# Nanobody replacements against a JAB domain-containing protein

The target was a JAB domain-containing protein from Alphaproteobacteria.

Target sequence: MQPLIDLYLEGHTVERCGFIFRDGSIVEIDNVHSEPERGFRMDPKQILEHVDNPDLVGTWHTHPGGDPNLSQEDYAGFLSWPHLEHHIVGELRGTPTVESFVIDNGLVLKK

Starting nanobody, numbered sequentially along the chain: QVQLQESGGGLVQPGGSLRLSCAASGSLSNLLYLGWYRQDPGKGRELVALIFRKGTIVYAGSVKGRFTISRDNAKNTVYLEMSSLKPEDTAVYYCNAELLSDEVGPQPFWGQGTQVTVSS

A model of the two together, with the target as the first chain:
């Protein structure tokens, strides 16, 4: 997940988000959340550009200055993408860290 | 708002077949996907199959090759053709629609569920 770490290290104050593809490439989607420092909502038009791509394998988003732990809002959002892996990039004791999650039997589980 | 009504569930012997139907009413203009989930009592809902707005299909590994999802746009109906049924397929099957909301992102809509029981 080095591309996500590299993106995180660019520095930012708002959550960033997007998709990841089978070849490891990432696409950033505009965060259109009303409070983007505290959450994310991917732009619906940009979602529709990618959602039918069979090489789409995951989502990602960042927690700027925060840990990569699953929030309640993240939990609910991940359930809408049950076939994808979900990646959160944050900091554990100051170190950029990616945590990954999957959906199994309606539960969001750390990979 | 979208309303979903399942039908076609029932009791079937192992190795048998069933066809589930889900009639959708309301607007599907911002559709991400239609699909089927299933649930045992006391457990979360397990993905079975999804069909995306442009026709891309995803199956859970446990049903791949045995189940077929399809959609009839003229009737606003999604189908799940189930064959080679096993006792492990016993569950309540829920029709699901996911639509994009401009305000909150993807939102799920659920039917009431239809029971499928596979037993000798």
């Amino acid at each position: 997940m080095q591309p996500l770490i590299d993106l995180y290290l660019e520095g930012h104050t708002v959550e960033r988000c997007g998709f990841i593809f089978r070849d490891g490439s990432i696409v950033e989607i505009d965060n259109v959340h009303s409070e983007p420092e505290r959450g994310f909502r991917m732009d619906p038009k940009q979602i529709l550009e990618h959602v039918d791509n069979p090489d789409l394998v995951g989502t990602w988003h960042t927690h700027p200055g925060g840990d990569p732990n699953l929030s309640q809002e993240d939990y609910a959002g991940f359930l809408s993408w049950p076939h994808l892996e979900h990646h959160i990039v944050g900091e554990l004791r100051g170190t950029p860290t990616v945590e990954s999650f999957v959906i199994d039997n309606g539960l969001v589980l750390k990979k | 708002q979208v309303q979903l009504q399942e039908s076609g569930g029932g009791l079937v012997q192992p190795g048998g077949s069933l066809r589930l139907s889900c009639a959708a009413s309301g607007s599907l203009s911002n559709l991400l996907y239609l699909g089927w989930y299933r649930q045992d009592p006391g457990k979360g809902r397990e993905l079975v199959a999804l069909i995306f707005r442009k026709g891309t299909i995803v199956y859970a590994g446990s049903v791949k090759g045995r189940f077929t999802i399809s959609r009839d746009n003229a009737k606003n109906t999604v189908y799940l053709e189930m064959s080679s049924l096993k006792p492990e397929d016993t569950a309540v099957y829920y029709c699901n629609a996911e639509l994009l909301s401009d305000e909150v992102g993807p939102q799920p809509f659920w039917g009431q569920g239809t029971q499928v029981t596979v037993s000798s």

All structures and binding effects here were predicted from computer-built interfaces, and none was measured.

(1) The modeled complex suggested that S29→A + K54→L tightened binding relative to the starting design. Position 29, in CDR1, made no lasting contact as either residue. In CDR2, leucine did what lysine had done, packing on target D52 and hydrogen bonding to it through the backbone, while the binder's framework Y37 lost its packing on target P82. The contacts did not explain the gain, and neither replacement could be credited alone. This mutant became the reference.

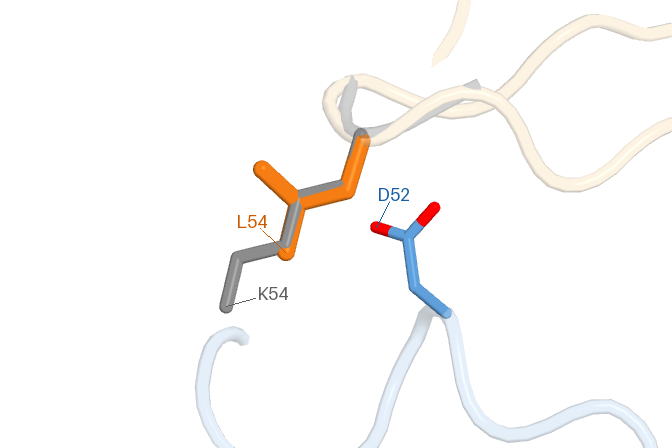
K54→L beside target D52, with the old side chain in gray, the new one in orange and the target in blue. Each close-up shows one of several predicted models, with close polar atoms joined by dashes; some don't hold up in repeat predictions, and the text doesn't count them.

(2) G105→S, in CDR3, was predicted to be strongly detrimental. The glycine had grazed target R41, whereas the serine grazed target G77, and binder S101 picked up a backbone hydrogen bond to R41. Glycine allows backbone angles that other residues resist, so the loop may have needed that freedom. The reference stood.

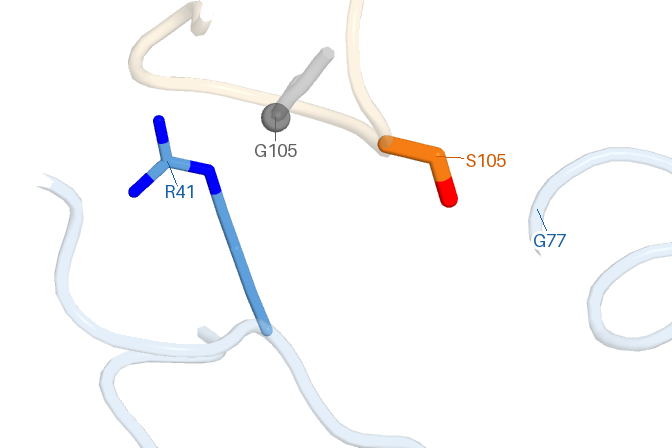
G105→S with target R41 and G77.

(3) For L32→I + L54→R, predicted affinity went down sharply. In CDR1, isoleucine still packed on target V51 and W81, and in CDR2 arginine kept the packing and backbone hydrogen bond to target D52. The only loss was the backbone hydrogen bond from binder E103 to target R41. An arginine beside an aspartate might look attractive, but no salt bridge appeared. The blame could not be divided, and neither replacement was kept.

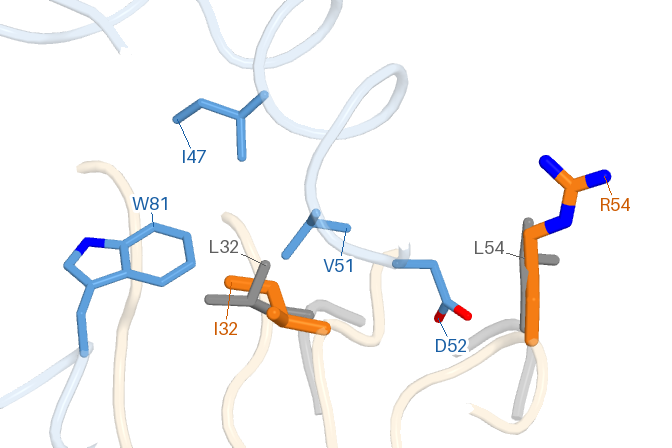
L32→I + L54→R with target I47, V51, D52 and W81.

(4) The L54→I mutant was dropped, with much weaker predicted binding than the reference. Isoleucine packed on target D52 but lacked the backbone hydrogen bond. Binder R53 gained packing and a salt bridge with D52, while binder L47 and L50 came off target P82 and binder F52 came off target V51. Branching close to the backbone may have shifted CDR2 at the expense of those hydrophobic contacts.

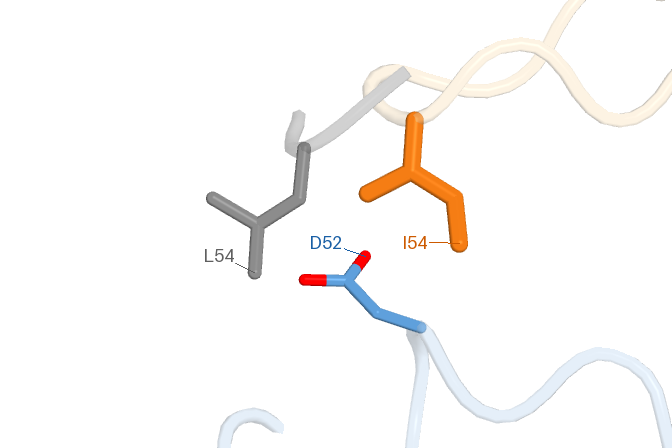
L54→I next to target D52.

(5) The model suggested that R53→Q, in CDR2, loosened binding greatly. The arginine had packed on target L48, plausibly using the long aliphatic stretch of its side chain. With the shorter, neutral glutamine, the binder could not be placed reliably, so there were no new contacts to interpret. Arginine stayed.

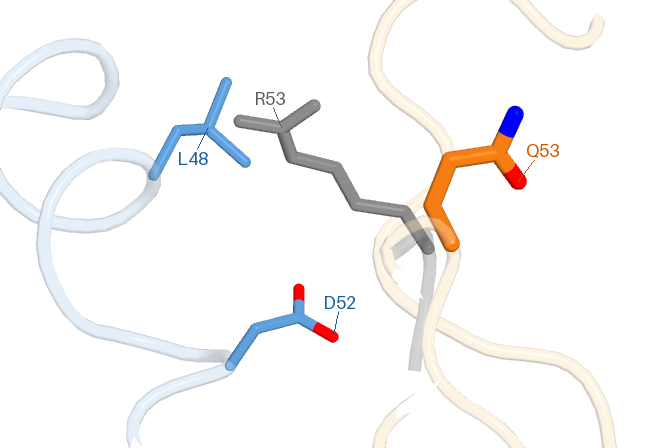
R53→Q laid onto the earlier design's pose, with target L48 and D52.

(6) For predicted binding, G55→L was detrimental. This CDR2 glycine had made a backbone hydrogen bond to target D52. Leucine only brushed that residue, and the neighboring binder T56 stopped packing on it. A bulky side chain probably kept the loop from closing around the aspartate, and the glycine was retained.

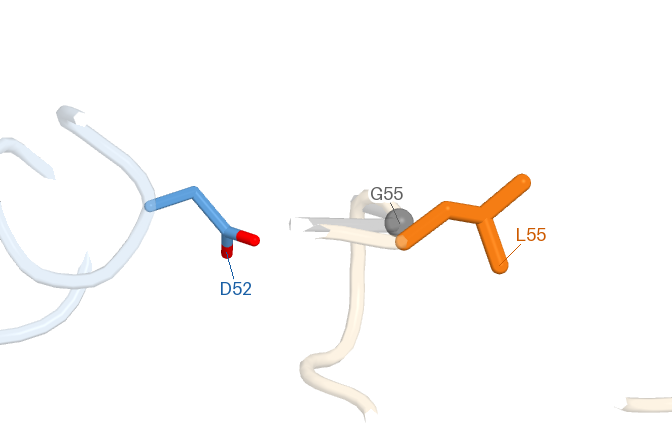
G55→L beside target D52.

(7) Predicted affinity for G105→K fell steeply. The glycine's light touch on target R41 was lost, and lysine found no stable partner. As in the serine mutant, binder S101 gained a backbone hydrogen bond to R41. Similar results from such different side chains suggested that CDR3 depended on glycine here for its shape. The reference was unchanged.

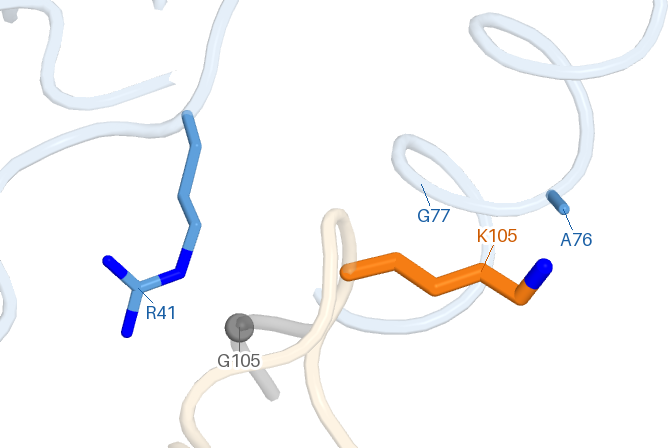
G105→K with target R41, A76 and G77.

(8) The R53→K mutant was set aside, as it was expected to bind less well. Lysine kept the positive charge but gave up arginine's packing on target L48 and only skimmed target D52. The penalty was milder than with glutamine, so charge may have helped, but arginine's reach and flat guanidinium group seemed to matter as well.

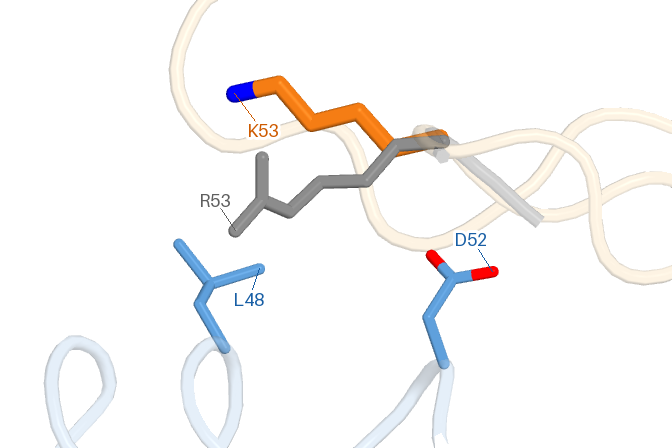
R53→K with target L48 and D52.

(9) In the modeled complex, L54→N loosened binding markedly. Like isoleucine, asparagine packed on target D52 without the backbone hydrogen bond, and binder R53 formed a salt bridge to D52. Binder Y33 and F52 gained packing on target P82, but binder L47 lost it. Binder L32 also left target V51, and the backbone hydrogen bond between framework R45 and target G106 disappeared. Such scattered changes suggested that the whole binder had shifted, and again the salt bridge did not compensate. Leucine stayed.

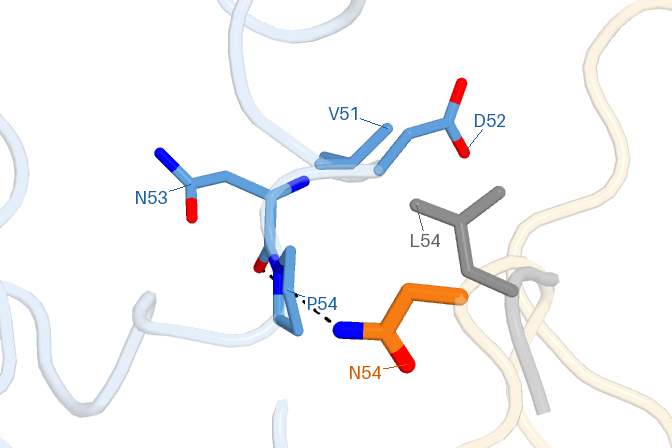
L54→N, with the old binder laid onto the new pose, near target V51, D52, N53 and P54.

(10) L32→S was computed to be highly detrimental. The CDR1 leucine had packed on target V51 and W81, and the serine mutant gave no trustworthy pose. A small polar side chain presumably could not cover that hydrophobic patch, and the replacement was discarded.

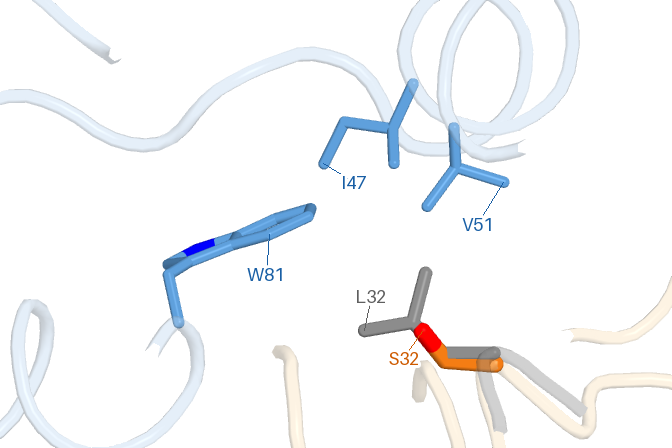
L32→S laid onto the earlier design's pose, with target I47, V51 and W81.

(11) With S101→A + D102→S, predicted affinity went down. In the reference, these CDR3 residues had only skirted the target, S101 near its P44 and D102 near its R41 and P44. Alanine made no persistent contact, while the new serine hydrogen bonded to R41 through its backbone. Removing a negative charge near that arginine may have cost something, but the replacements were not separated and the contacts left the decline unexplained. Neither was carried forward.

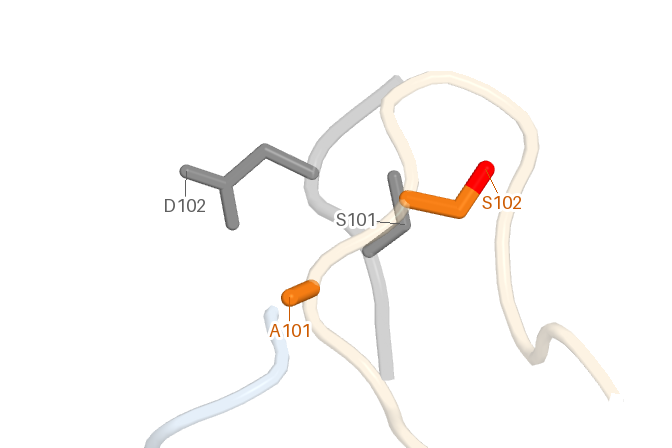
S101→A + D102→S, with the old binder laid onto the new pose and no target residue close enough to draw.

(12) The E103→K mutant was rejected, its modeled binding being far weaker. Both residues made the same backbone hydrogen bond from CDR3 to target R41, so the contacts offered no explanation. Reversing the charge beside an arginine could have replaced attraction with repulsion, although the glutamate had shown no salt bridge.

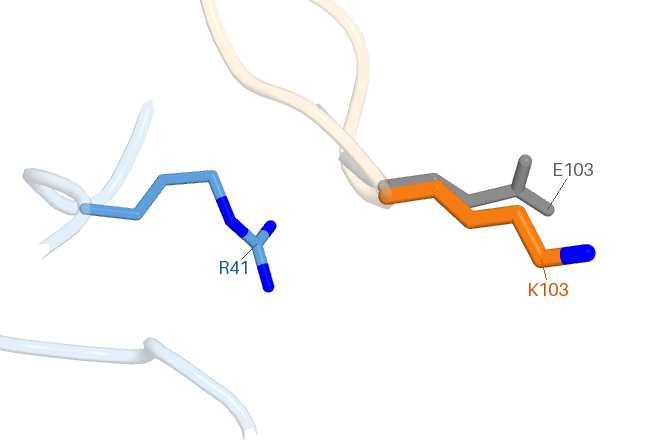
E103→K beside target R41.

(13) The model indicated that S101→F tightened binding. Serine had grazed target P44, and phenylalanine made no consistent contact with the target at all. The ring may have steadied CDR3, but the contacts did not reveal the cause. This mutant became the reference.

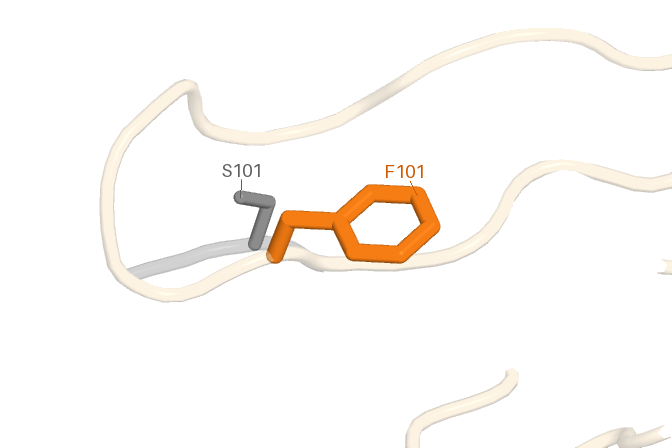
S101→F, with no target residue close enough to draw.

(14) E98→L, in CDR3, was predicted to be beneficial. Glutamate had packed on target S80 and hydrogen bonded to it. Leucine gave up that bond, kept the packing and also reached target W81, while binder P106 lost its packing on S80. A nonpolar side chain against the tryptophan was probably worth more than a hydrogen bond from a partly buried carboxylate. The replacement joined the reference.

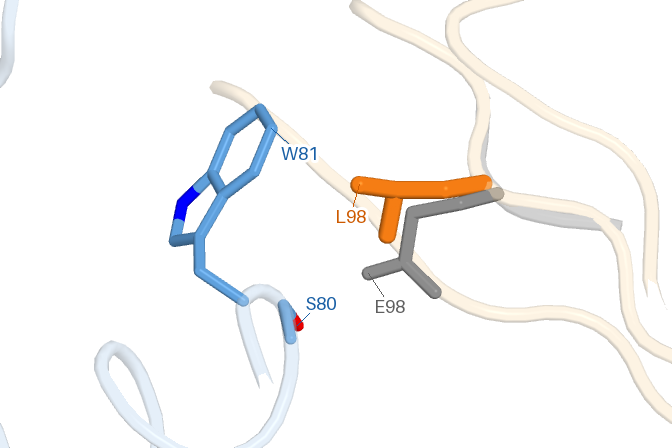
E98→L with target S80 and W81.

(15) Predicted affinity for L50→E dropped heavily. The leucine, in CDR2, had packed on target P82, and with glutamate no dependable complex emerged. The proline ring offers a nonpolar surface with nothing to satisfy a charge, which was the likely difficulty. Leucine was retained.

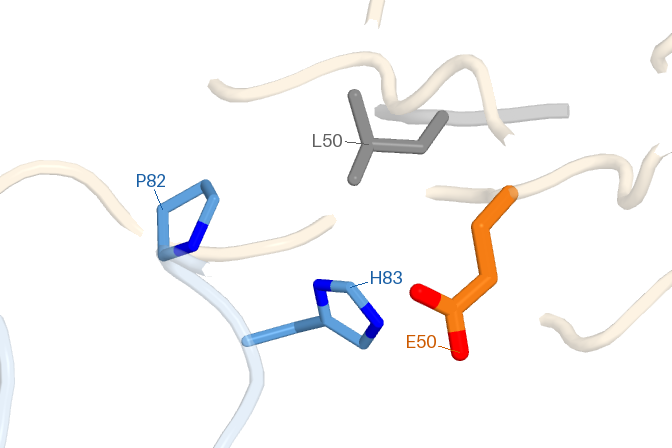
L50→E laid out with target P82 and H83.

(16) The L98→I mutant was dropped, with binding computed to be much poorer. Isoleucine packed on target S80 but not W81. Binder Y33 lost its hydrogen bond to the S80 backbone, and binder L47 and L50 left target P82. In exchange, Y33 and L50 packed on target H83, and binder R53 hydrogen bonded to the backbone of target L48. Hydrophobicity alone was apparently not enough, and leucine's shape seemed necessary to reach the tryptophan without disturbing the surrounding contacts.

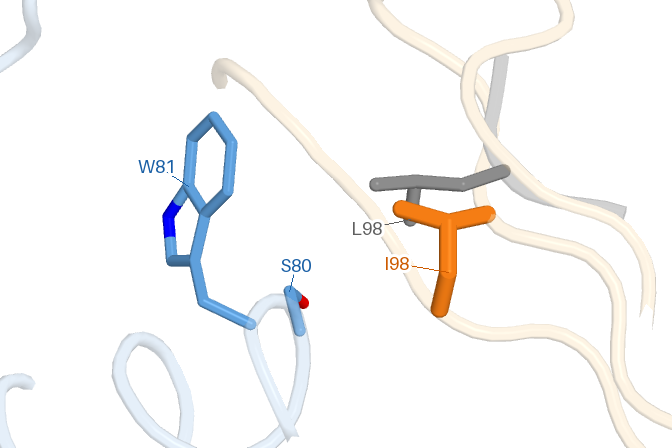
L98→I with target S80 and W81.

The best design overall was mutant 14, carrying S29→A + K54→L + E98→L + S101→F. Its interface was modeled with confidence, and it was predicted to bind far better than the starting nanobody.

Final sequence: QVQLQESGGGLVQPGGSLRLSCAASGSLANLLYLGWYRQDPGKGRELVALIFRLGTIVYAGSVKGRFTISRDNAKNTVYLEMSSLKPEDTAVYYCNALLLFDEVGPQPFWGQGTQVTVSS

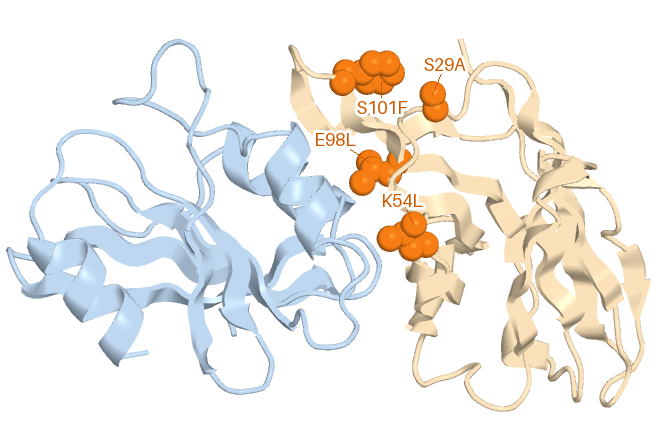
The whole final complex, with the target in pale blue, the binder in pale orange and the side chains that differ from the start as orange spheres.

For this target, the predictions favored well-fitted nonpolar side chains on its hydrophobic surface: binder L32 on target V51 and W81, L98 on S80 and W81, and L47 and L50 on P82. They also preferred arginine at binder position 53, against target L48. Binder F52 and V58 on target H83, and L100 on target P44, I47 and L48, added to the packing but were never varied.

The polar contacts relied largely on backbone atoms. Binder L54, G55 and T56 held target D52, binder D102 and E103 met target R41, and binder Y33 and R45 bonded to the backbones of target S80 and G106, respectively. The predictions favored glycine at binder positions 55 and 105, glutamate over lysine at 103 and, for unclear reasons, phenylalanine at 101. They argued against serine at 32, glutamate at 50, asparagine at 54, isoleucine in place of leucine at 54 or 98, and trading hydrophobic packing for a salt bridge to target D52.